The target is small ribosomal subunit protein bS16 from Amoebophilus asiaticus.

Target sequence: MAVKIRLAKKGRKKLALYDIVVADQRAPRDGRFIEKLGNYNPNTNPSTVVLHEDKVIQWLFNGAQPTNTVKNILSSQGILLKRHLQIGVKKGAITQEEADKRFLVWKESKTQKPGKFKA

Starting minibinder sequence: NIIINKIYYAIEDIMIFIEEFENAIDYYIRRKRRGGSGYSRRDEEEQLAVIEEKAEEAIEIAPYNIRLILKLLA

The two are predicted to dock like this:
Amino acid sequence: MAVKIRLAKKGRKKLALYDIVVADQRAPRDGRFIEKLGNYNPNTNPSTVVLHEDKVIQWLFNGAQPTNTVKNILSSQGILLKRHLQIGVKKGAITQEEADKRFLVWKESKTQKPGKFKA
Amino acid sequence: NIIINKIYYAIEDIMIFIEEFENAIDYYIRRKRRGGSGYSRRDEEEQLAVIEEKAEEAIEIAPYNIRLILKLLA
Repeated sequence: MAVKIRLAKKGRKKLALYDIVVADQRAPRDGRFIEKLGNYNPNTNPSTVVLHEDKVIQWLFNGAQPTNTVKNILSSQGILLKRHLQIGVKKGAITQEEADKRFLVWKESKTQKPGKFKA
Repeated sequence: NIIINKIYYAIEDIMIFIEEFENAIDYYIRRKRRGGSGYSRRDEEEQLAVIEEKAEEAIEIAPYNIRLILKLLA
């Protein structure tokens, strides 16, 4: 059974709002879903993303496949990096302390912006 | 074996950043091909910035991890 993490439209016709949901790939896009993982409002500047991060990561470990749009959202929120770091801890390739440090460094680089130059 | 795990993880680390770079490009291409009134110049510029950011992350990690792999093989 293939499970997807995808956007389900919930807003008005001209005001798009989305739930981020886990659903069977055979289910209609805006129909039944297994679990709601958060929401996405592209109408704000910057766009608003709310996620249950631990649940998202658990579903990714369970083999849930995010759509291309959801991948982009998860990447922007550091979820894919966090999952990768936890894999490294489980393998014994890095310590949990090193994983936490790498994530913090990444997160701080996202909140500090030296114009068109990067650290 | 911890050494072997470190080597494969360093490779995987590089591959994850390259994959995110590819995904950002794929998203850009798909949105550009779809086109129309729902794809503004601001949306395009934002995604190009994301692509550049992912490229910079990959460029930073790849040479470091390659050198680490070579050291661990020695």

Every structure and outcome here is computed, so each change in binding is a prediction rather than a measurement.

## Trial 1: Positions 53 and 56

With Glu53→Trp/Glu56→Asp in the binder, the modelled interface deteriorates, and the starting design remains the incumbent. Glu53, on the binder's second helix, lies against target Lys110 and forms a salt bridge with it, whereas Glu56 has no lasting contact. Losing that charge pair is a plausible cause, but the mutations come together and the variant cannot be placed reliably on the target.

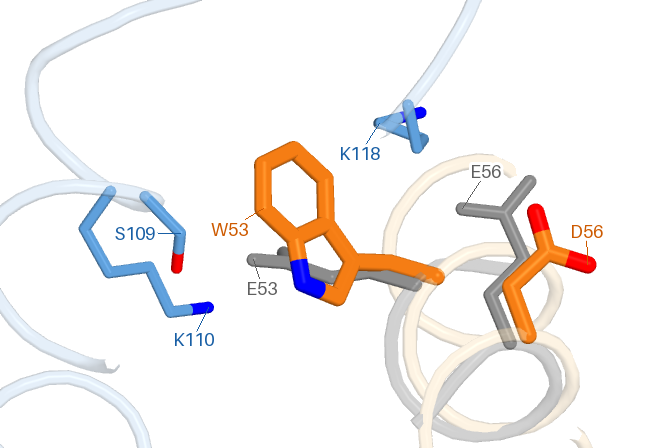
Glu53→Trp/Glu56→Asp laid onto the earlier pose, with old side chains gray, new ones orange, and target Ser109, Lys110 and Lys118 blue. These views use one predicted model apiece and draw its polar contacts as dashes; the description keeps to bonds found in a majority of the models.

## Trial 2: Positions 8 and 9

Tyr8→Glu/Tyr9→Phe improves the modelled interface, and both mutations are kept. On the first helix, Tyr8 has no steady partner, but Glu8 forms a salt bridge with target Lys91. Phe9 gives up tyrosine's hydrogen bonds to target His84, keeps the packing against His84, Gly88, Ala93 and Ile94, and also reaches Leu85. Either the new charge pair or a better match to this largely nonpolar patch could explain the gain.

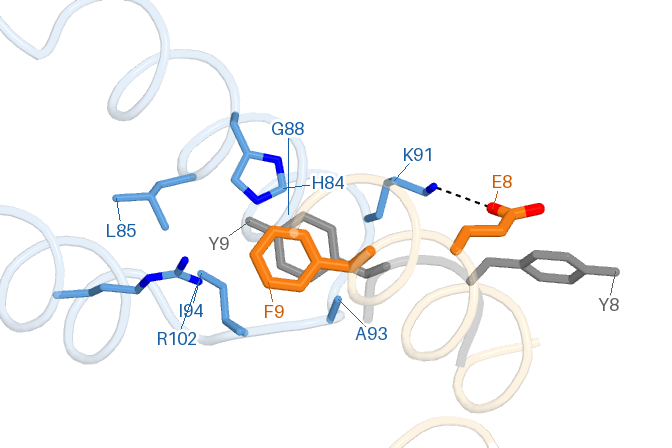
Tyr8→Glu/Tyr9→Phe beside target His84, Leu85, Lys91 and Ile94.

## Trial 3: Position 54

The modelled interface deteriorates with Lys54→Ile, which is dropped. Lys54, on the second helix, hydrogen-bonds to target Ser75 but sits near the like charge of target Lys110. Isoleucine makes no stable contact, so any relief from repulsion apparently fails to repay the loss of the long, charged side chain.

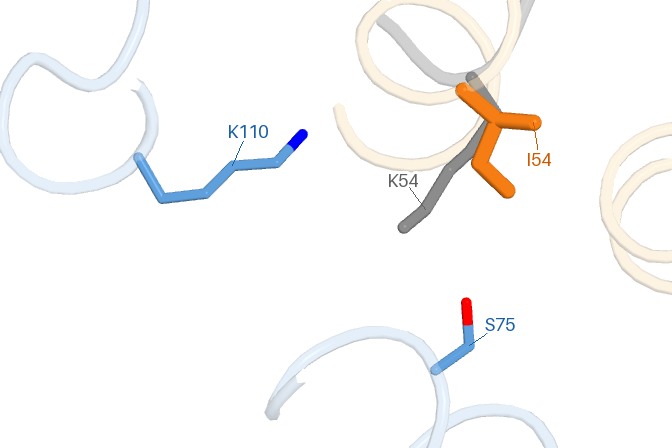
Lys54→Ile near target Ser75 and Lys110.

## Trial 4: Positions 9 and 50

Phe9→Tyr/Val50→Glu leaves the modelled interface about level, and the incumbent stays. Tyr9 recovers its hydrogen bonds to target His84 and loses Leu85, while Glu50, on the second helix, only grazes the target. Both rings may serve at position 9, though the two mutations could also offset each other.

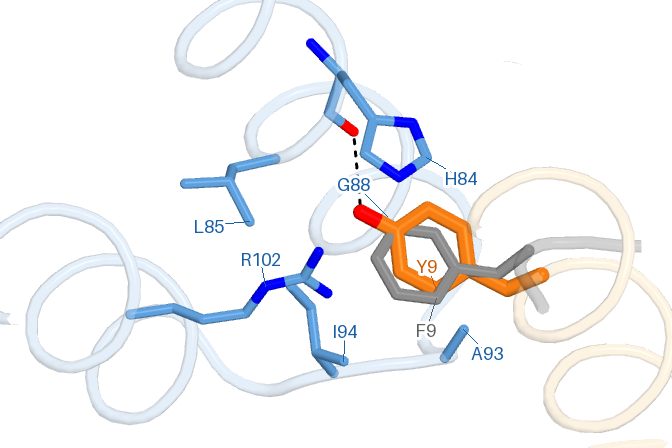
Phe9→Tyr among target His84, Leu85, Gly88, Ala93 and Ile94.

## Trial 5: Positions 6 and 53

After Lys6→Leu/Glu53→Tyr, the modelled interface deteriorates sharply, so neither is kept. In the incumbent, Lys6 rests on target Ala93 and Glu53 pairs with target Lys110; the variant's pose is too uncertain to interpret. An aromatic replacement for Glu53 again accompanies a loss, which suggests that the salt bridge matters, although Leu6 may contribute.

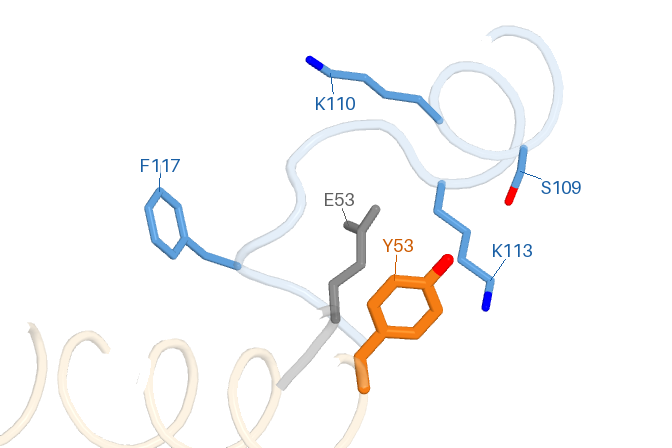
Glu53→Tyr with target Ser109, Lys110, Lys113 and Phe117.

## Trial 6: Position 50

With Val50→Phe, the modelled interface improves greatly, giving a new incumbent. Valine makes no sustained contact, whereas the larger ring lies against target Ser75 and Ser76. On the first helix, Glu20 gains packing with target Leu80, and Asn23 gains hydrogen bonds to target Asn68. The benefit may therefore lie partly in how the whole binder settles.

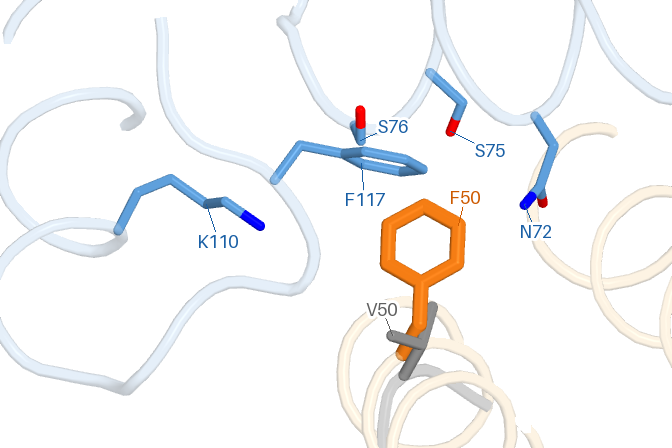
Val50→Phe facing target Asn72, Ser75 and Ser76.

## Trial 7: Positions 8 and 50

Glu8→Lys/Phe50→Tyr makes the modelled interface deteriorate and is set aside. Reversing the charge at position 8 removes its salt bridge to target Lys91, and binder Glu12 loses its own bridge to that lysine. Tyr50 still touches target Ser76 and hydrogen-bonds to Ser75 and the Ser76 backbone. The lost charge pairing seems the likelier cause, but neither mutation is tested alone.

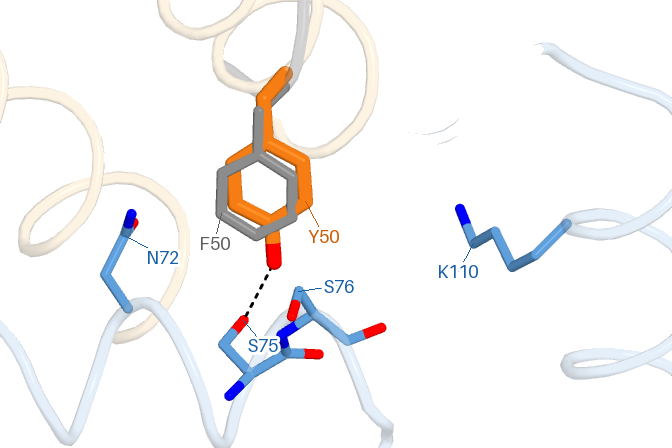
Phe50→Tyr beside target Asn72, Ser75 and Ser76.

## Trial 8: Position 2

The modelled interface is essentially unchanged by Ile2→Trp, so isoleucine stays. Near the start of the first helix, Ile2 touches target Gly92, while tryptophan finds no settled partner. Binder Lys6 gains a hydrogen bond to the backbone of target Ala93, perhaps balancing losses that include the bridge from binder Glu12 to target Lys91.

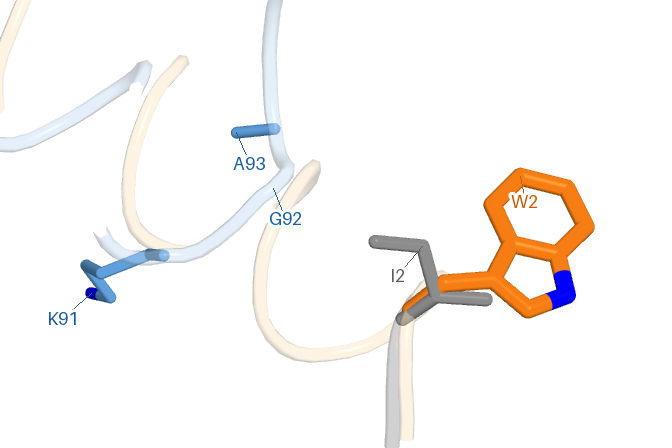
Ile2→Trp near target Lys91, Gly92 and Ala93.

## Trial 9: Position 16

Ile16→Phe improves the modelled interface and joins the incumbent. From the middle of the first helix, isoleucine reaches only target His84, but phenylalanine also covers Leu80 and Leu81. A broad nonpolar ring suits these leucines. Covering them appears to outweigh the packing lost by binder Ile2, Asn5 and Phe9 against target Gly92, Lys91 and Leu85, respectively.

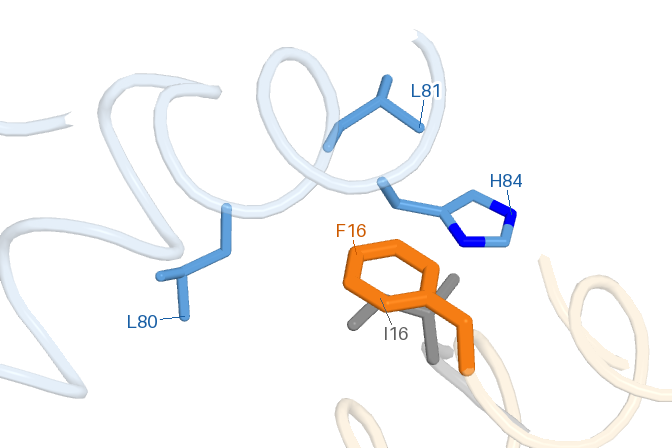
Ile16→Phe against target Leu80, Leu81 and His84.

## Trial 10: Position 54

Under Lys54→Asn, the modelled interface deteriorates severely, and lysine is retained. In this incumbent, Lys54 only brushes target Ser75 and Trp106. Asn54 hydrogen-bonds to the backbone of target Gly115 and Phe117, and the pose shifts: binder Phe17, Glu20 and Gln47 lose their contacts with target Leu81, Leu80 and Asn72, respectively. The new bonds seem to come at the expense of a better overall fit.

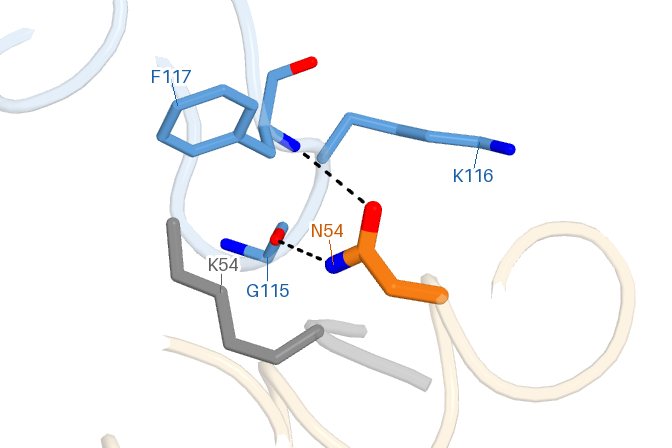
Lys54→Asn near target Gly115, Lys116 and Phe117, with the old binder laid onto the new pose.

## Trial 11: Position 50

The modelled interface holds steady with Phe50→His, and the incumbent stands. Histidine preserves the packing against target Ser75 and Ser76 and adds a hydrogen bond to Ser75. These small polar residues appear to accept a polar ring about as readily as a nonpolar one.

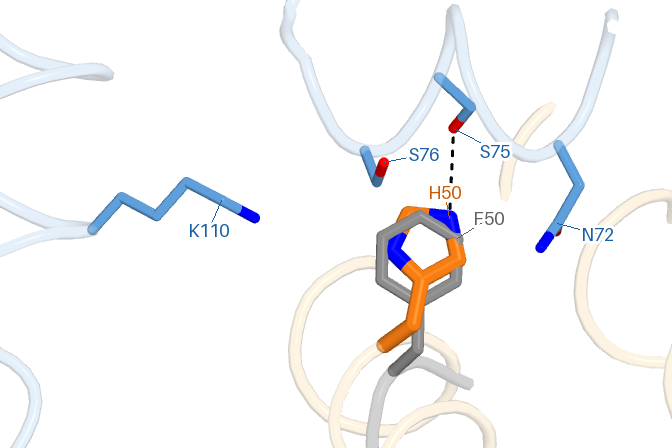
Phe50→His alongside target Asn72, Ser75 and Ser76.

## Trial 12: Position 50

Phe50→Ala makes little difference to the modelled interface, and Phe50 stays. Alanine loses the ring's contacts with target Ser75 and Ser76, while binder Lys54 regains its hydrogen bond to Ser75, possibly compensating. A ring is thus dispensable in this incumbent, and the contacts do not fully explain its large earlier advantage over valine.

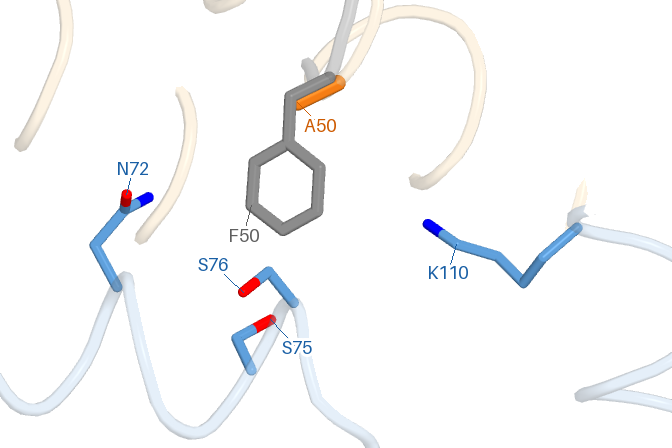
Phe50→Ala opposite target Asn72, Ser75 and Ser76.

## Trial 13: Position 27

With Tyr27→Gln, the modelled interface is much the same, and the mutation is not adopted. Tyr27, late in the first helix, spreads across target Asn68, Thr69 and Asn72, while glutamine keeps only Asn72. The ring may add little on this polar surface, or packing regained by binder Ile2 and Asn5 may cover the loss.

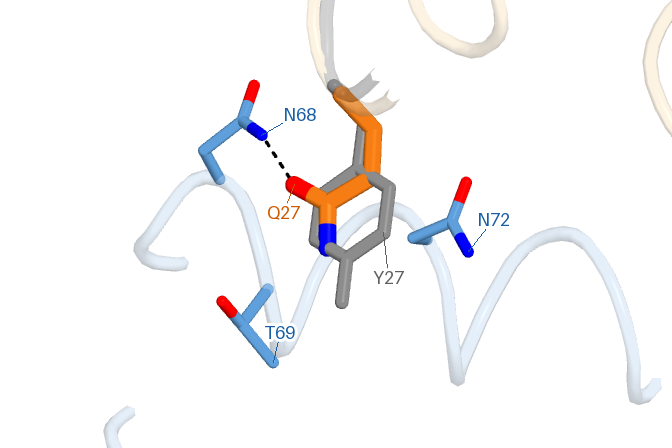
Tyr27→Gln next to target Asn68, Thr69 and Asn72.

## Trial 14: Position 12

Glu12→Asn has no clear effect on the modelled interface, so glutamate remains. The shorter, neutral side chain gives up the salt bridge to target Lys91 and merely skims that residue and His84. Binder Glu8, a helical turn away, also pairs with Lys91, which may make Glu12 redundant.

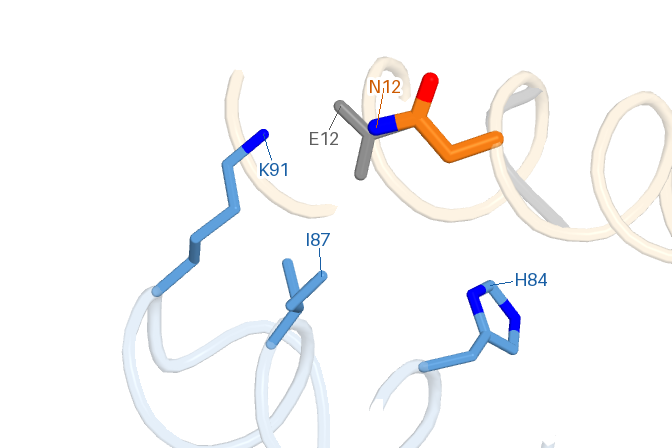
Glu12→Asn near target His84, Ile87 and Lys91.

## Trial 15: Positions 20 and 56

The modelled interface deteriorates markedly with Glu20→Tyr/Glu56→Phe, and both are discarded. Glu20 hydrogen-bonds to target Ser75 and leans on Leu80; tyrosine keeps Leu80 and reaches target Lys71, but loses the hydrogen bond. Position 56 has no steady target contact before or after. That points toward position 20, although an indirect cost from Phe56 remains possible.

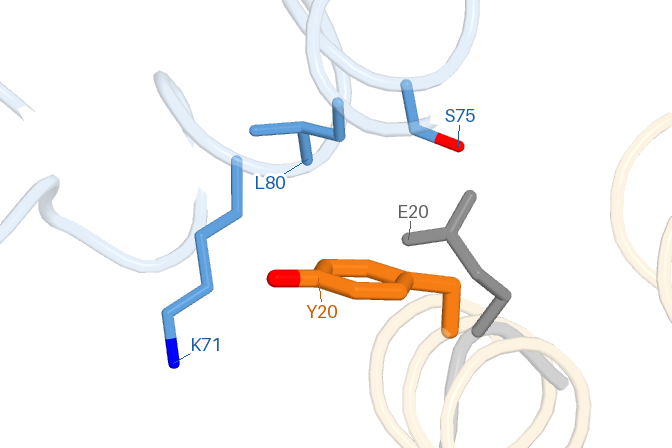
Glu20→Tyr among target Lys71, Ser75 and Leu80.

## Trial 16: Positions 23 and 26

Asn23→His/Asp26→Pro causes the modelled interface to deteriorate greatly, leaving the incumbent in place. His23 extends asparagine's packing from target Lys71 to Asn68 and Asn72, while Pro26 loses aspartate's hydrogen bond to Asn68. Proline also lacks the backbone amide hydrogen that a helix relies on, so it may distort the first helix. Its effect cannot be separated from that of His23.

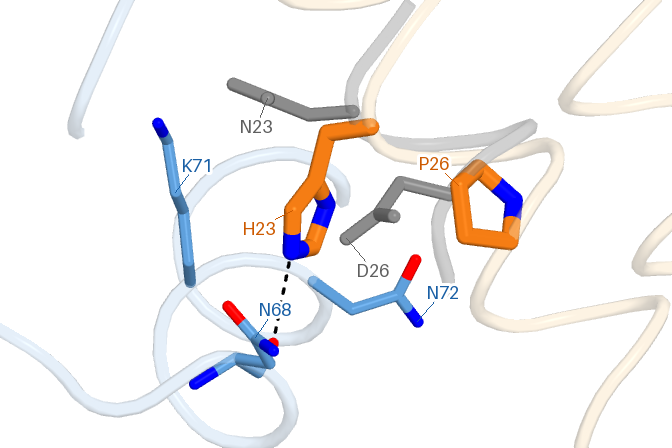
Asn23→His/Asp26→Pro beside target Asn68, Lys71 and Asn72.

## Trial 17: Positions 50 and 61

Following Phe50→Ala/Ile61→Ala, the modelled interface stays roughly level, and neither is carried forward. Position 50 again loses its packing as binder Lys54 recovers the hydrogen bond to target Ser75. Ile61, further along the second helix, scarcely reaches target Arg102, so shortening it probably sacrifices little.

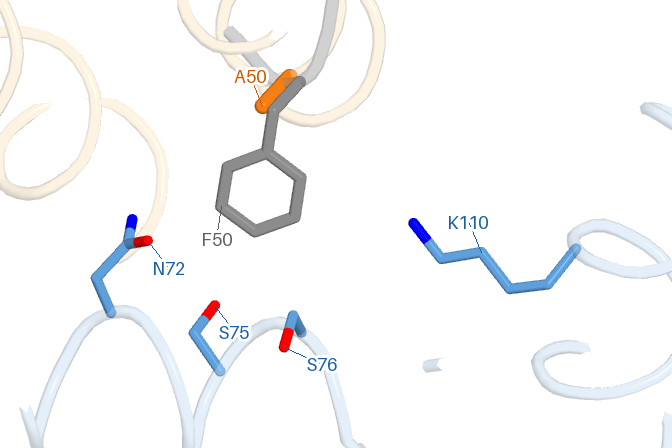
Phe50→Ala with target Asn72, Ser75, Ser76 and Lys110.

## The resulting design

The best design carries Tyr8→Glu/Tyr9→Phe/Ile16→Phe/Val50→Phe. Its modelled interface improves greatly on the starting one and is predicted with confidence.

Final sequence: NIIINKIEFAIEDIMFFIEEFENAIDYYIRRKRRGGSGYSRRDEEEQLAFIEEKAEEAIEIAPYNIRLILKLLA

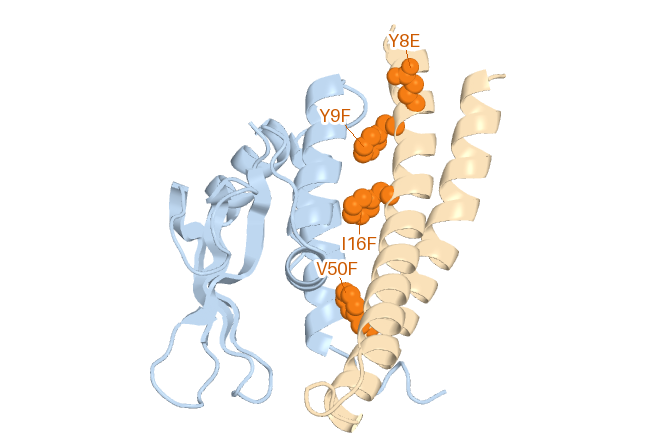
The final complex, with the target pale blue, the binder pale orange and side chains that differ from the start as orange spheres.

The predictions favor a first helix that lays aromatic rings on the target's nonpolar patches: Phe9 against target His84, Gly88, Ala93 and Ile94, and Phe16 against target Leu80, Leu81 and His84. Around these they favor acidic side chains, with binder Glu8 facing target Lys91, Glu53 facing Lys110 and Glu20 hydrogen-bonding to Ser75, though this evidence comes from paired mutations. Binder Asp13 also pairs with target Arg102 but is never varied.

On the second helix, phenylalanine is strongly preferred to valine at position 50, yet histidine and alanine do about as well as phenylalanine once Phe16 is present. Binder positions 2, 12 and 27 tolerate the replacements tried. The predictions argue against exchanging Lys54 for isoleucine or asparagine and, less directly, against a positive charge at position 8, aromatic rings in place of Glu20 or Glu53, and proline within the first helix.